# Substitutions in a nanobody designed against integrase

Target sequence (integrase, possibly a single domain of it): MLDDASNTPPQYVIELRAWISDWYDHAFKVGYVYPPFALDAAIADRLEGYFQAGLTPAEGAIAFFGLVH

Starting binder, a nanobody (VHH) of 126 residues: EVQLVESGGGLVQAGGSLRLFCAASGFTVSSYVMAWLRQAPGKRREWVADISPKELILYADSVKDRFTISRDNAKNTVSLQMNSLKPEDTAIYFCARSEDSSNKVGWPDEGFYAYWGQGTQVTVSS

The predicted pose of the binder on its target:
Amino acid sequence: MLDDASNTPPQYVIELRAWISDWYDHAFKVGYVYPPFALDAAIADRLEGYFQAGLTPAEGAIAFFGLVH
Amino acid sequence: EVQLVESGGGLVQAGGSLRLFCAASGFTVSSYVMAWLRQAPGKRREWVADISPKELILYADSVKDRFTISRDNAKNTVSLQMNSLKPEDTAIYFCARSEDSSNKVGWPDEGFYAYWGQGTQVTVSS
């Protein structure tokens, strides 16, 4: 999924990776994570689920970390 | 001038460890996506791991939990710690940099990377 290699990557993979980058930027900005942050397969699968469900990166960060303000 | 020089390769028995180093000059490693890729005999160059400027790190499934990419901004170097090595990890390992500083996340394809080192050989015996 995230490690698909191709000369012309599918638009889906481009959008997913951009969404994950935005998710990371948001989580970092609000203090949920700090660098370095490594995506393992389990985390990557969860984030893809949020992306496919139509969550924004910010909504995905809340869902992932389970925090309620 | 952009230059990347890999080192730390060698011969190691299966189950062993090696640490690769990439010394960069002509640019600041923290401003670009930096990556390790590898090429086994008779195979295409394969993405292994990358680290973004904000230190988002991605790994290929084949090396997850065994390899660790890291960056030392003071020394302007990138490293790859390789543990639990297997014969299928045998390859020439390359350090690579993205074309410019606009990318926030790495890409698992050699065409994403514009600058390359000469490579360092890693050989894992069974």

The site on the target combined a helical face, running from Val13 through Arg17 to Tyr24 and Asp25, with a loop spanning Pro35 to Asp40. The starting binder placed CDR3 against the helix, while CDR2 lay along the loop and reached the helix's far end. Residues are numbered sequentially along each chain, without an antibody numbering scheme.

All structures and effects on binding described here were computed, not measured.

## Trial 1: W107L and D109F

In the starting binder's CDR3, Trp107 rested against target Val13, Ile14 and Arg17, while Asp109 had no consistent partner. The pair of substitutions was computed to be favorable, and both were carried forward.

Leu107 kept only the Arg17 contact, Phe109 met target Pro9, and binder Leu58 now reached Arg17 too. Trading a carboxylate for an aromatic ring may have extended the nonpolar interface, although neither substitution was tested alone.

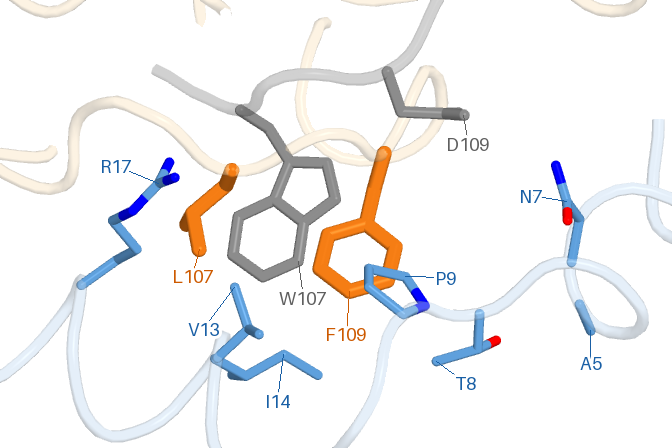
W107L and D109F near target Pro9, Val13, Ile14 and Arg17, with old side chains gray, new ones orange and target residues blue. Only one of the repeated predictions is pictured each time, with dashes for its possible hydrogen bonds; the discussion ignores those that don't recur across predictions.

## Trial 2: K104Q and F109R

Binder Lys104 only grazed target Ser21, and Phe109 lay against target Pro9. Predicted affinity was essentially unchanged from the best design so far, and neither substitution was kept.

Gln104 remained marginal, and Arg109 brushed target Asp4, Thr8 and Pro9. Binder Arg44 lost its bonds to target Asp4 and Ser6, while binder Asp61 gained a backbone hydrogen bond to target Asp3, bringing like charges together. Gains and losses may have cancelled.

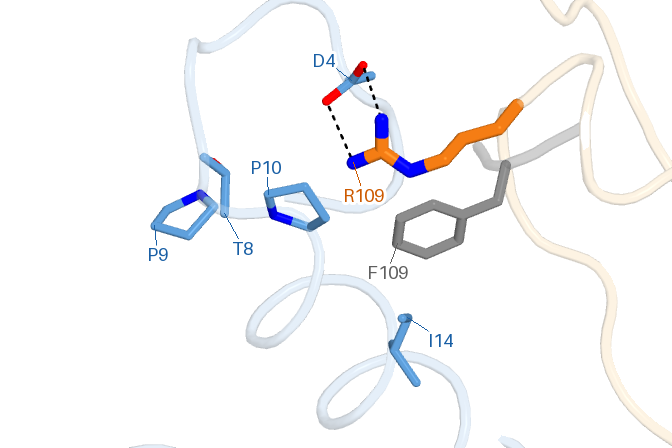
F109R beside target Asp4, Thr8 and Pro9.

## Trial 3: L56W and P108V

Leu56 in CDR2 leaned on target Tyr24, whereas Pro108 in CDR3 made no persistent contact at this stage. In silico, the variant underperformed the best design so far by a wide margin and was discarded.

It could not be placed reliably on the target. An indole may be too large for the space beside Tyr24, or losing proline may have loosened CDR3.

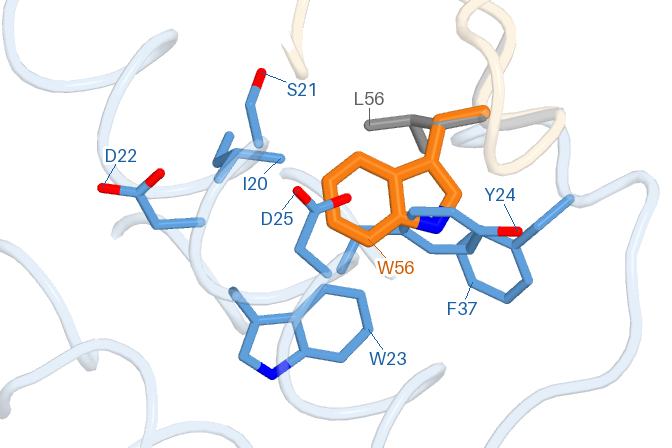
L56W overlaid on the earlier design's pose, near target Ile20, Tyr24 and Phe37.

## Trial 4: L56R and L58H

Two CDR2 leucines were replaced: Leu56, which contacted target Tyr24, and Leu58, which contacted target Arg17 and Leu39. Predicted affinity decreased sharply, so both leucines stayed.

No trustworthy binding geometry emerged. Polar or charged groups are costly to bury and plausibly suited this largely nonpolar patch poorly, but the share of each substitution is unknown.

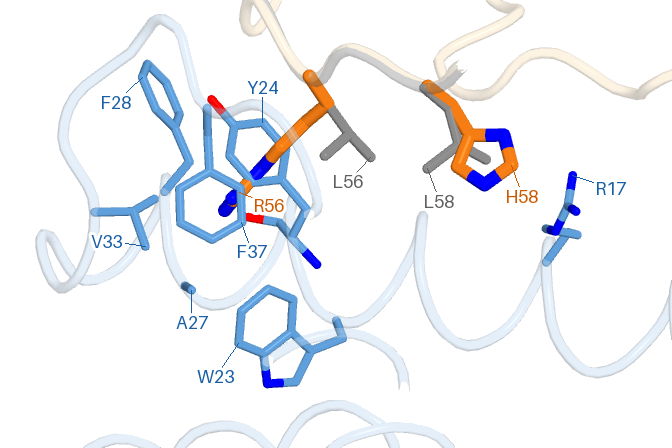
L56R and L58H superimposed on the earlier design's pose, with target Arg17, Tyr24 and Phe37.

## Trial 5: I57W

Binder Ile57 formed backbone-to-backbone hydrogen bonds with target Phe37 and Leu39 and sat against Ala38 between them. Tryptophan was computed to be strongly unfavorable and was not adopted.

The modelled complex was too uncertain to assign contacts. Backbone pairing needs two chains to approach closely, and a bulky indole may have prevented that.

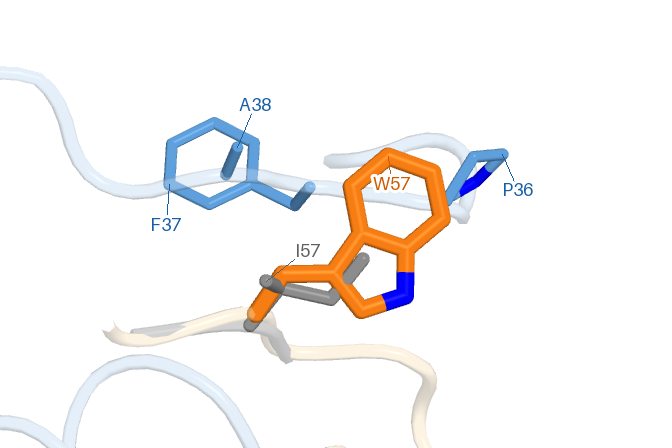
I57W laid onto the earlier design's pose, beside target Pro36, Phe37 and Ala38.

## Trial 6: I57Y

The same binder isoleucine, paired with the target loop from Phe37 to Leu39, was changed to tyrosine. This substitution was expected to hurt binding severely, and Ile57 was retained.

Again the binder found no well-defined position. The two aromatic results suggest that this spot has little room for a ring, or that it relies on isoleucine's preference for an extended backbone.

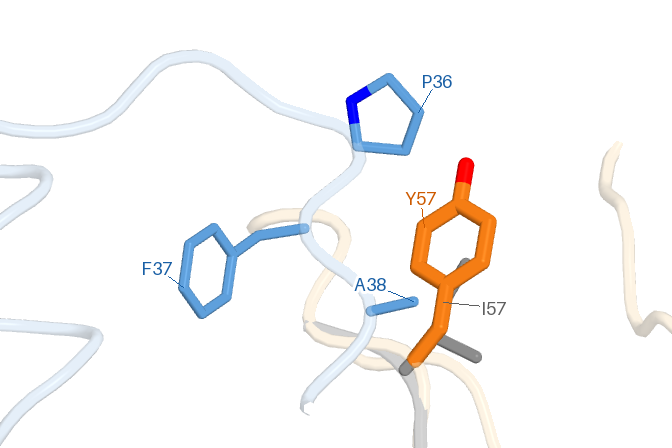
I57Y laid onto the earlier design's pose, beside target Pro36, Phe37 and Ala38.

## Trial 7: E55D and I57T

Binder Glu55 lay across target Pro35 and Pro36 and paired its backbone with Phe37, while binder Ile57 continued that pairing to Leu39. The variant greatly underperformed in silico and was dropped.

Its placement was unresolved. Threonine keeps isoleucine's branching but is smaller and polar, and aspartate draws the charge closer to the backbone. Either could have disturbed the fit along the loop.

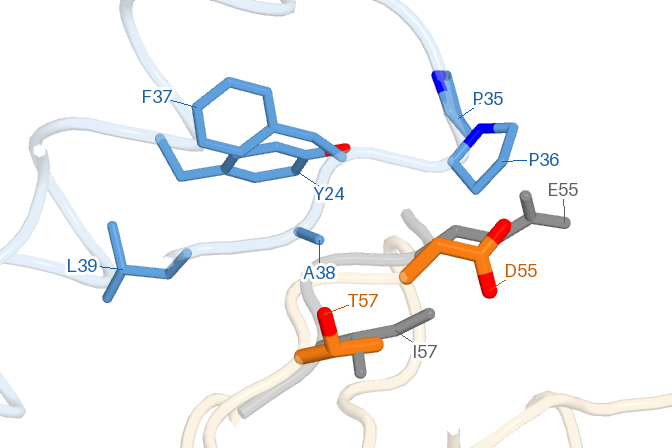
E55D and I57T with target Tyr24 and the loop from Pro35 to Leu39.

## Trial 8: E55Q and L58Y

In CDR2, Glu55 covered target Pro35 and Pro36, and Leu58 touched target Arg17 and Leu39. Predicted affinity increased, making this the best design so far.

Gln55 and Tyr58 preserved those contacts, and the backbone bond to target Phe37 survived. Binder Leu56 additionally reached Leu39, while binder Arg44 lost its hydrogen bond to target Ser6. A neutral amide may sit more easily against prolines, or the larger ring may have adjusted the packing; the trial did not separate the two.

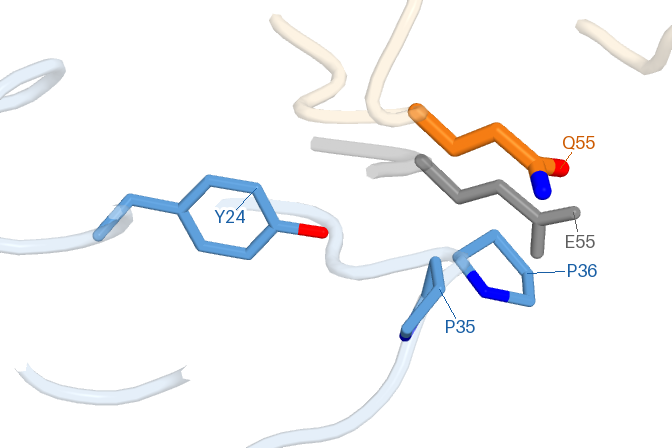
E55Q next to target Tyr24, Pro35 and Pro36.

## Trial 9: Y58E and G106E

Binder Tyr58 rested on target Arg17 and Leu39, and Gly106 in CDR3 hydrogen-bonded to that arginine through its backbone. The two glutamates were computed to be unfavorable and were not kept.

Glu106 maintained the backbone bond, and Glu58 formed a salt bridge with Arg17 while still touching Leu39. However, binder Asp50 lost its own bridge to Arg17, binder Leu56 shifted from target Leu39 to Phe37, and binder Ile57 left target Ala38. The new ion pair may merely have replaced an existing one at the expense of packing.

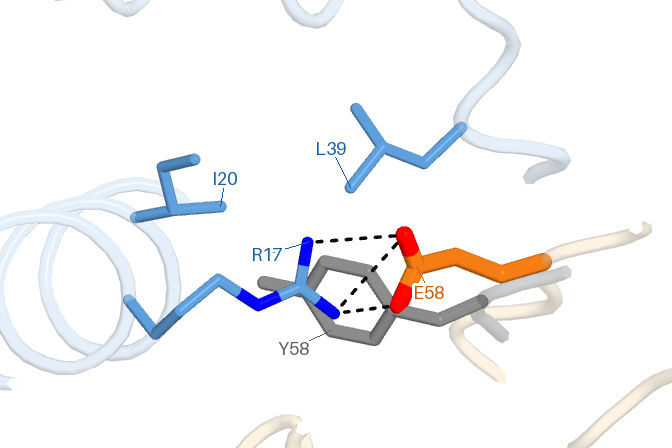
Y58E among target Arg17, Ile20 and Leu39.

## Trial 10: Y58A and Y59V

Of these adjacent binder tyrosines, Tyr58 engaged target Arg17 and Leu39, while Tyr59 only skimmed target Ala38. The variant underperformed in silico, so both tyrosines remained.

Ala58 scarcely reached either partner, and Val59 had no lasting contact. Lost packing at position 58 is the likelier cause, though a contribution from valine cannot be excluded.

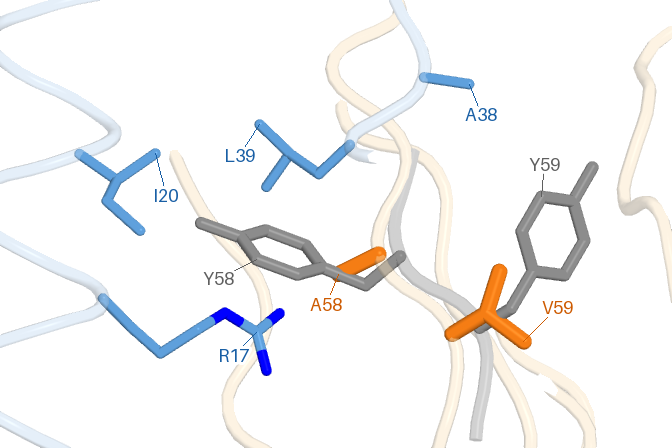
Y58A and Y59V near target Arg17, Ala38 and Leu39.

## Trial 11: K104Y

Lys104 in CDR3 made only glancing contact with target Ser21. With tyrosine there, predicted affinity decreased steeply, and the substitution was rejected.

Tyr104 touched Ser21 just as lightly, so the contacts do not explain the result.

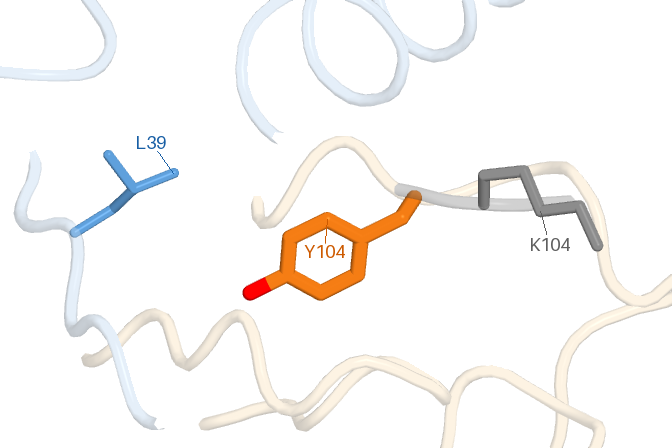
K104Y with target Leu39, the old binder overlaid on the new pose.

## Trial 12: L56G and G106A

Binder Leu56 spanned target Tyr24 and Leu39, and the backbone of binder Gly106 bonded to target Arg17. Together the substitutions were expected to hurt binding greatly, and neither was carried forward.

There was no dependable arrangement to inspect. Glycine at 56 removed a side chain linking the target's helix and loop, while alanine at 106 may have crowded CDR3. Either could account for the loss.

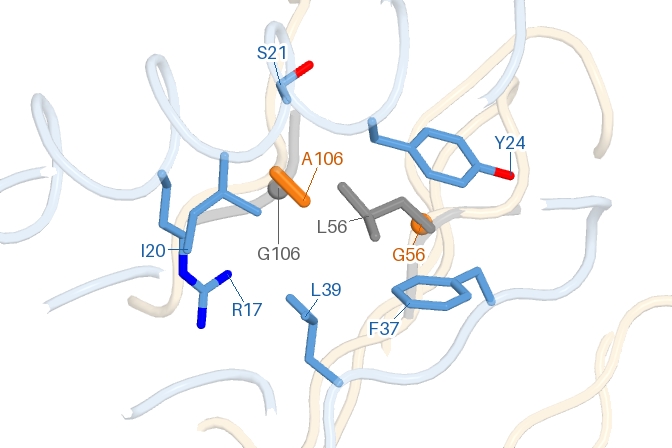
L56G and G106A placed on the earlier design's pose, with target Arg17, Tyr24 and Leu39.

## Trial 13: G106R

Binder Gly106, with its backbone hydrogen bond to target Arg17, was now changed alone. Arginine was computed to be highly unfavorable, and glycine stayed.

The binder's position became uncertain. A positive charge near Arg17 could be repelled, and glycine may also allow a close approach or backbone shape that other residues adopt less readily.

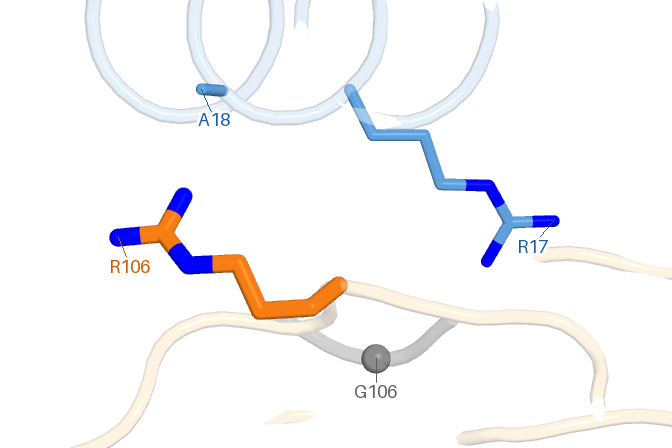
G106R superimposed on the earlier design's pose, near target Arg17 and Ala18.

## Trial 14: Y58I

Tyr58 in CDR2 lay against target Arg17 and Leu39. The isoleucine variant outperformed it in silico by a large margin and became the best design so far.

Ile58 held both contacts and added target Leu2. In the binder's framework, Trp47 now met target Asp3, and Asp61 made a backbone hydrogen bond to it despite their like charges. A compact, branched hydrophobe probably let the target's N-terminal segment settle against the binder.

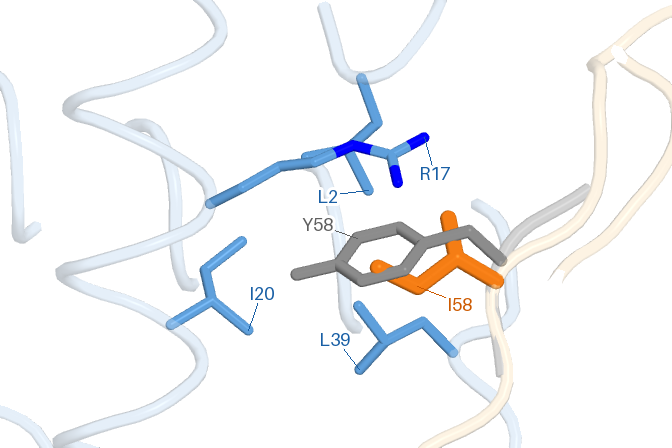
Y58I among target Leu2, Arg17, Ile20 and Leu39.

## Trial 15: Q55M

Binder Gln55 sat over target Pro35 and Pro36, with a backbone bond to Phe37. Methionine was computed to be roughly neutral, so glutamine was retained.

Met55 reproduced all of these contacts. This suggests that an unbranched chain long enough to cover the prolines mattered more than the amide at its tip.

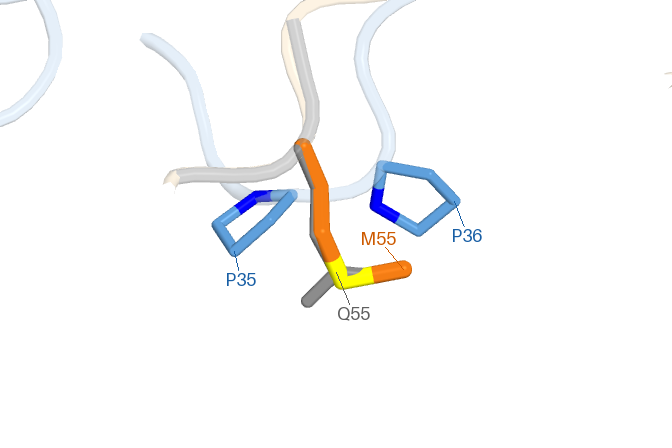
Q55M against target Pro35 and Pro36.

## Trial 16: K104A and G106F

In CDR3, Lys104 lightly brushed target Ser21 and Asp25, and Gly106 supplied its backbone bond to target Arg17. A large decrease in predicted affinity followed, and the pair was discarded.

Ala104 still grazed Ser21, and Phe106 kept the backbone bond. Elsewhere, binder Leu56, Ile58 and Val105 lost contact with target Leu39, Leu2 and Ser21, respectively. Accommodating the ring may have shifted the interface, although losing the lysine could also have mattered.

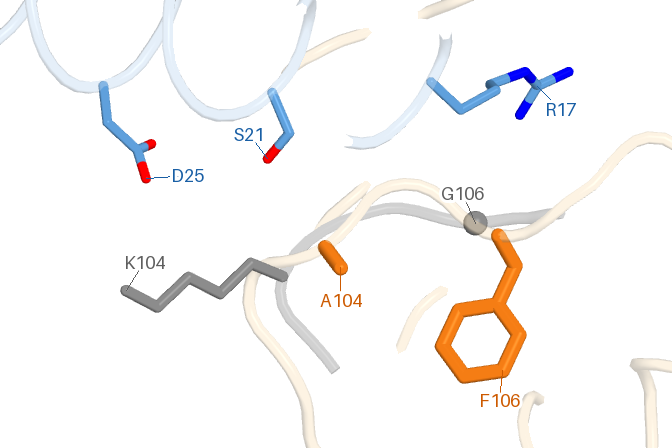
K104A and G106F near target Arg17, Ser21 and Asp25.

## Trial 17: Y59R

Binder Tyr59 was only just within reach of target Asp3 and Ala38. Arginine left predicted affinity about where it was, and the best design so far stood.

Arg59 skimmed the same residues and target Leu39 without forming a salt bridge. This side chain appears to contribute little directly to the interface.

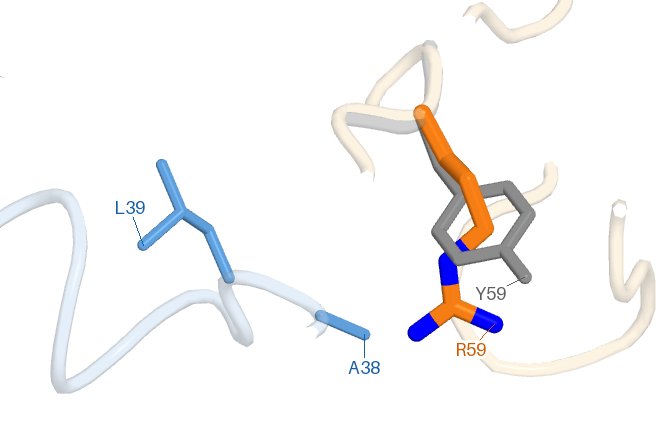
Y59R beside target Ala38 and Leu39.

## Trial 18: K54H and V105W

Binder Lys54 made a salt bridge with target Asp25 and a backbone hydrogen bond to Tyr24, while binder Val105 nestled against target Arg17 and Ser21. The variant underperformed heavily in silico and was not kept.

His54 retained the Tyr24 bond and reached target Phe28, but a hydrogen bond replaced the salt bridge. Trp105 added target Ala18. Meanwhile, binder Leu56 and Ile58 lost target Leu39 and Leu2, respectively, and binder Phe109 moved from target Asp4 to Pro9. The added contacts probably could not repay the lost ion pair and disturbed packing.

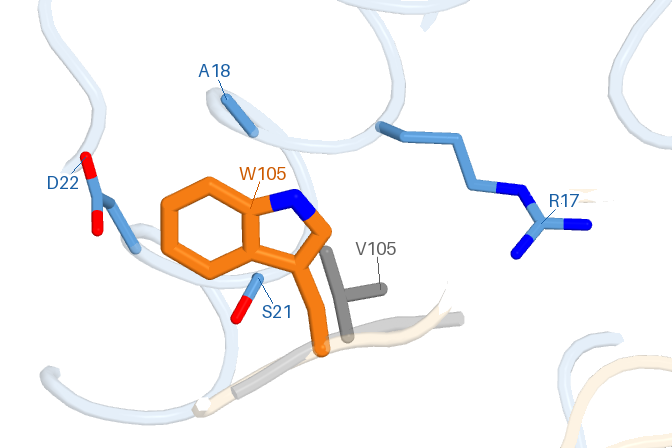
V105W with target Arg17, Ala18, Ser21 and Asp22.

## The final design and what the target favors

The overall best design came from trial 14. It carried E55Q, L58I, W107L and D109F, far outperformed the starting binder in silico, and had a confidently predicted interface.

Final sequence: EVQLVESGGGLVQAGGSLRLFCAASGFTVSSYVMAWLRQAPGKRREWVADISPKQLIIYADSVKDRFTISRDNAKNTVSLQMNSLKPEDTAIYFCARSEDSSNKVGLPFEGFYAYWGQGTQVTVSS

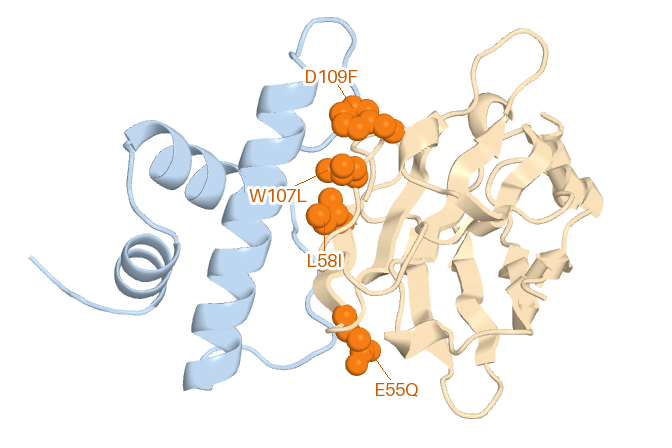
The whole final complex, with the target pale blue, the binder pale orange and side chains that differ from the start as orange spheres.

Along the target loop, the predictions favor a CDR2 that pairs its backbone with Phe37 and Leu39 and presents medium-sized aliphatic side chains. That means leucine at binder position 56 against target Tyr24 and Leu39, isoleucine at 57 against Ala38, and isoleucine at 58 among Leu2, Arg17 and Leu39. Either glutamine or methionine at 55 suits the target's prolines.

On the helix, target Arg17 is the hub, held by a salt bridge from binder Asp50, the backbone of Gly106, and packing from Trp47, Ile58, Val105, Leu107 and Pro108. The favored design also pairs binder Lys54 with target Asp25 and lays binder Phe109 over target Pro10, Val13 and Ile14, although arginine at 109 was tolerated alongside K104Q.

The predictions argue most directly against aromatic rings at binder position 57, arginine at 106 and tyrosine at 104, and they much prefer isoleucine to tyrosine at 58. Paired substitutions add less certain warnings against replacing Leu56, putting a small or charged residue at 58, giving 106 any side chain, or combining histidine at 54 with tryptophan at 105. Overall, they favor a close, compact fit over extra bulk or charge that disturbs neighboring contacts.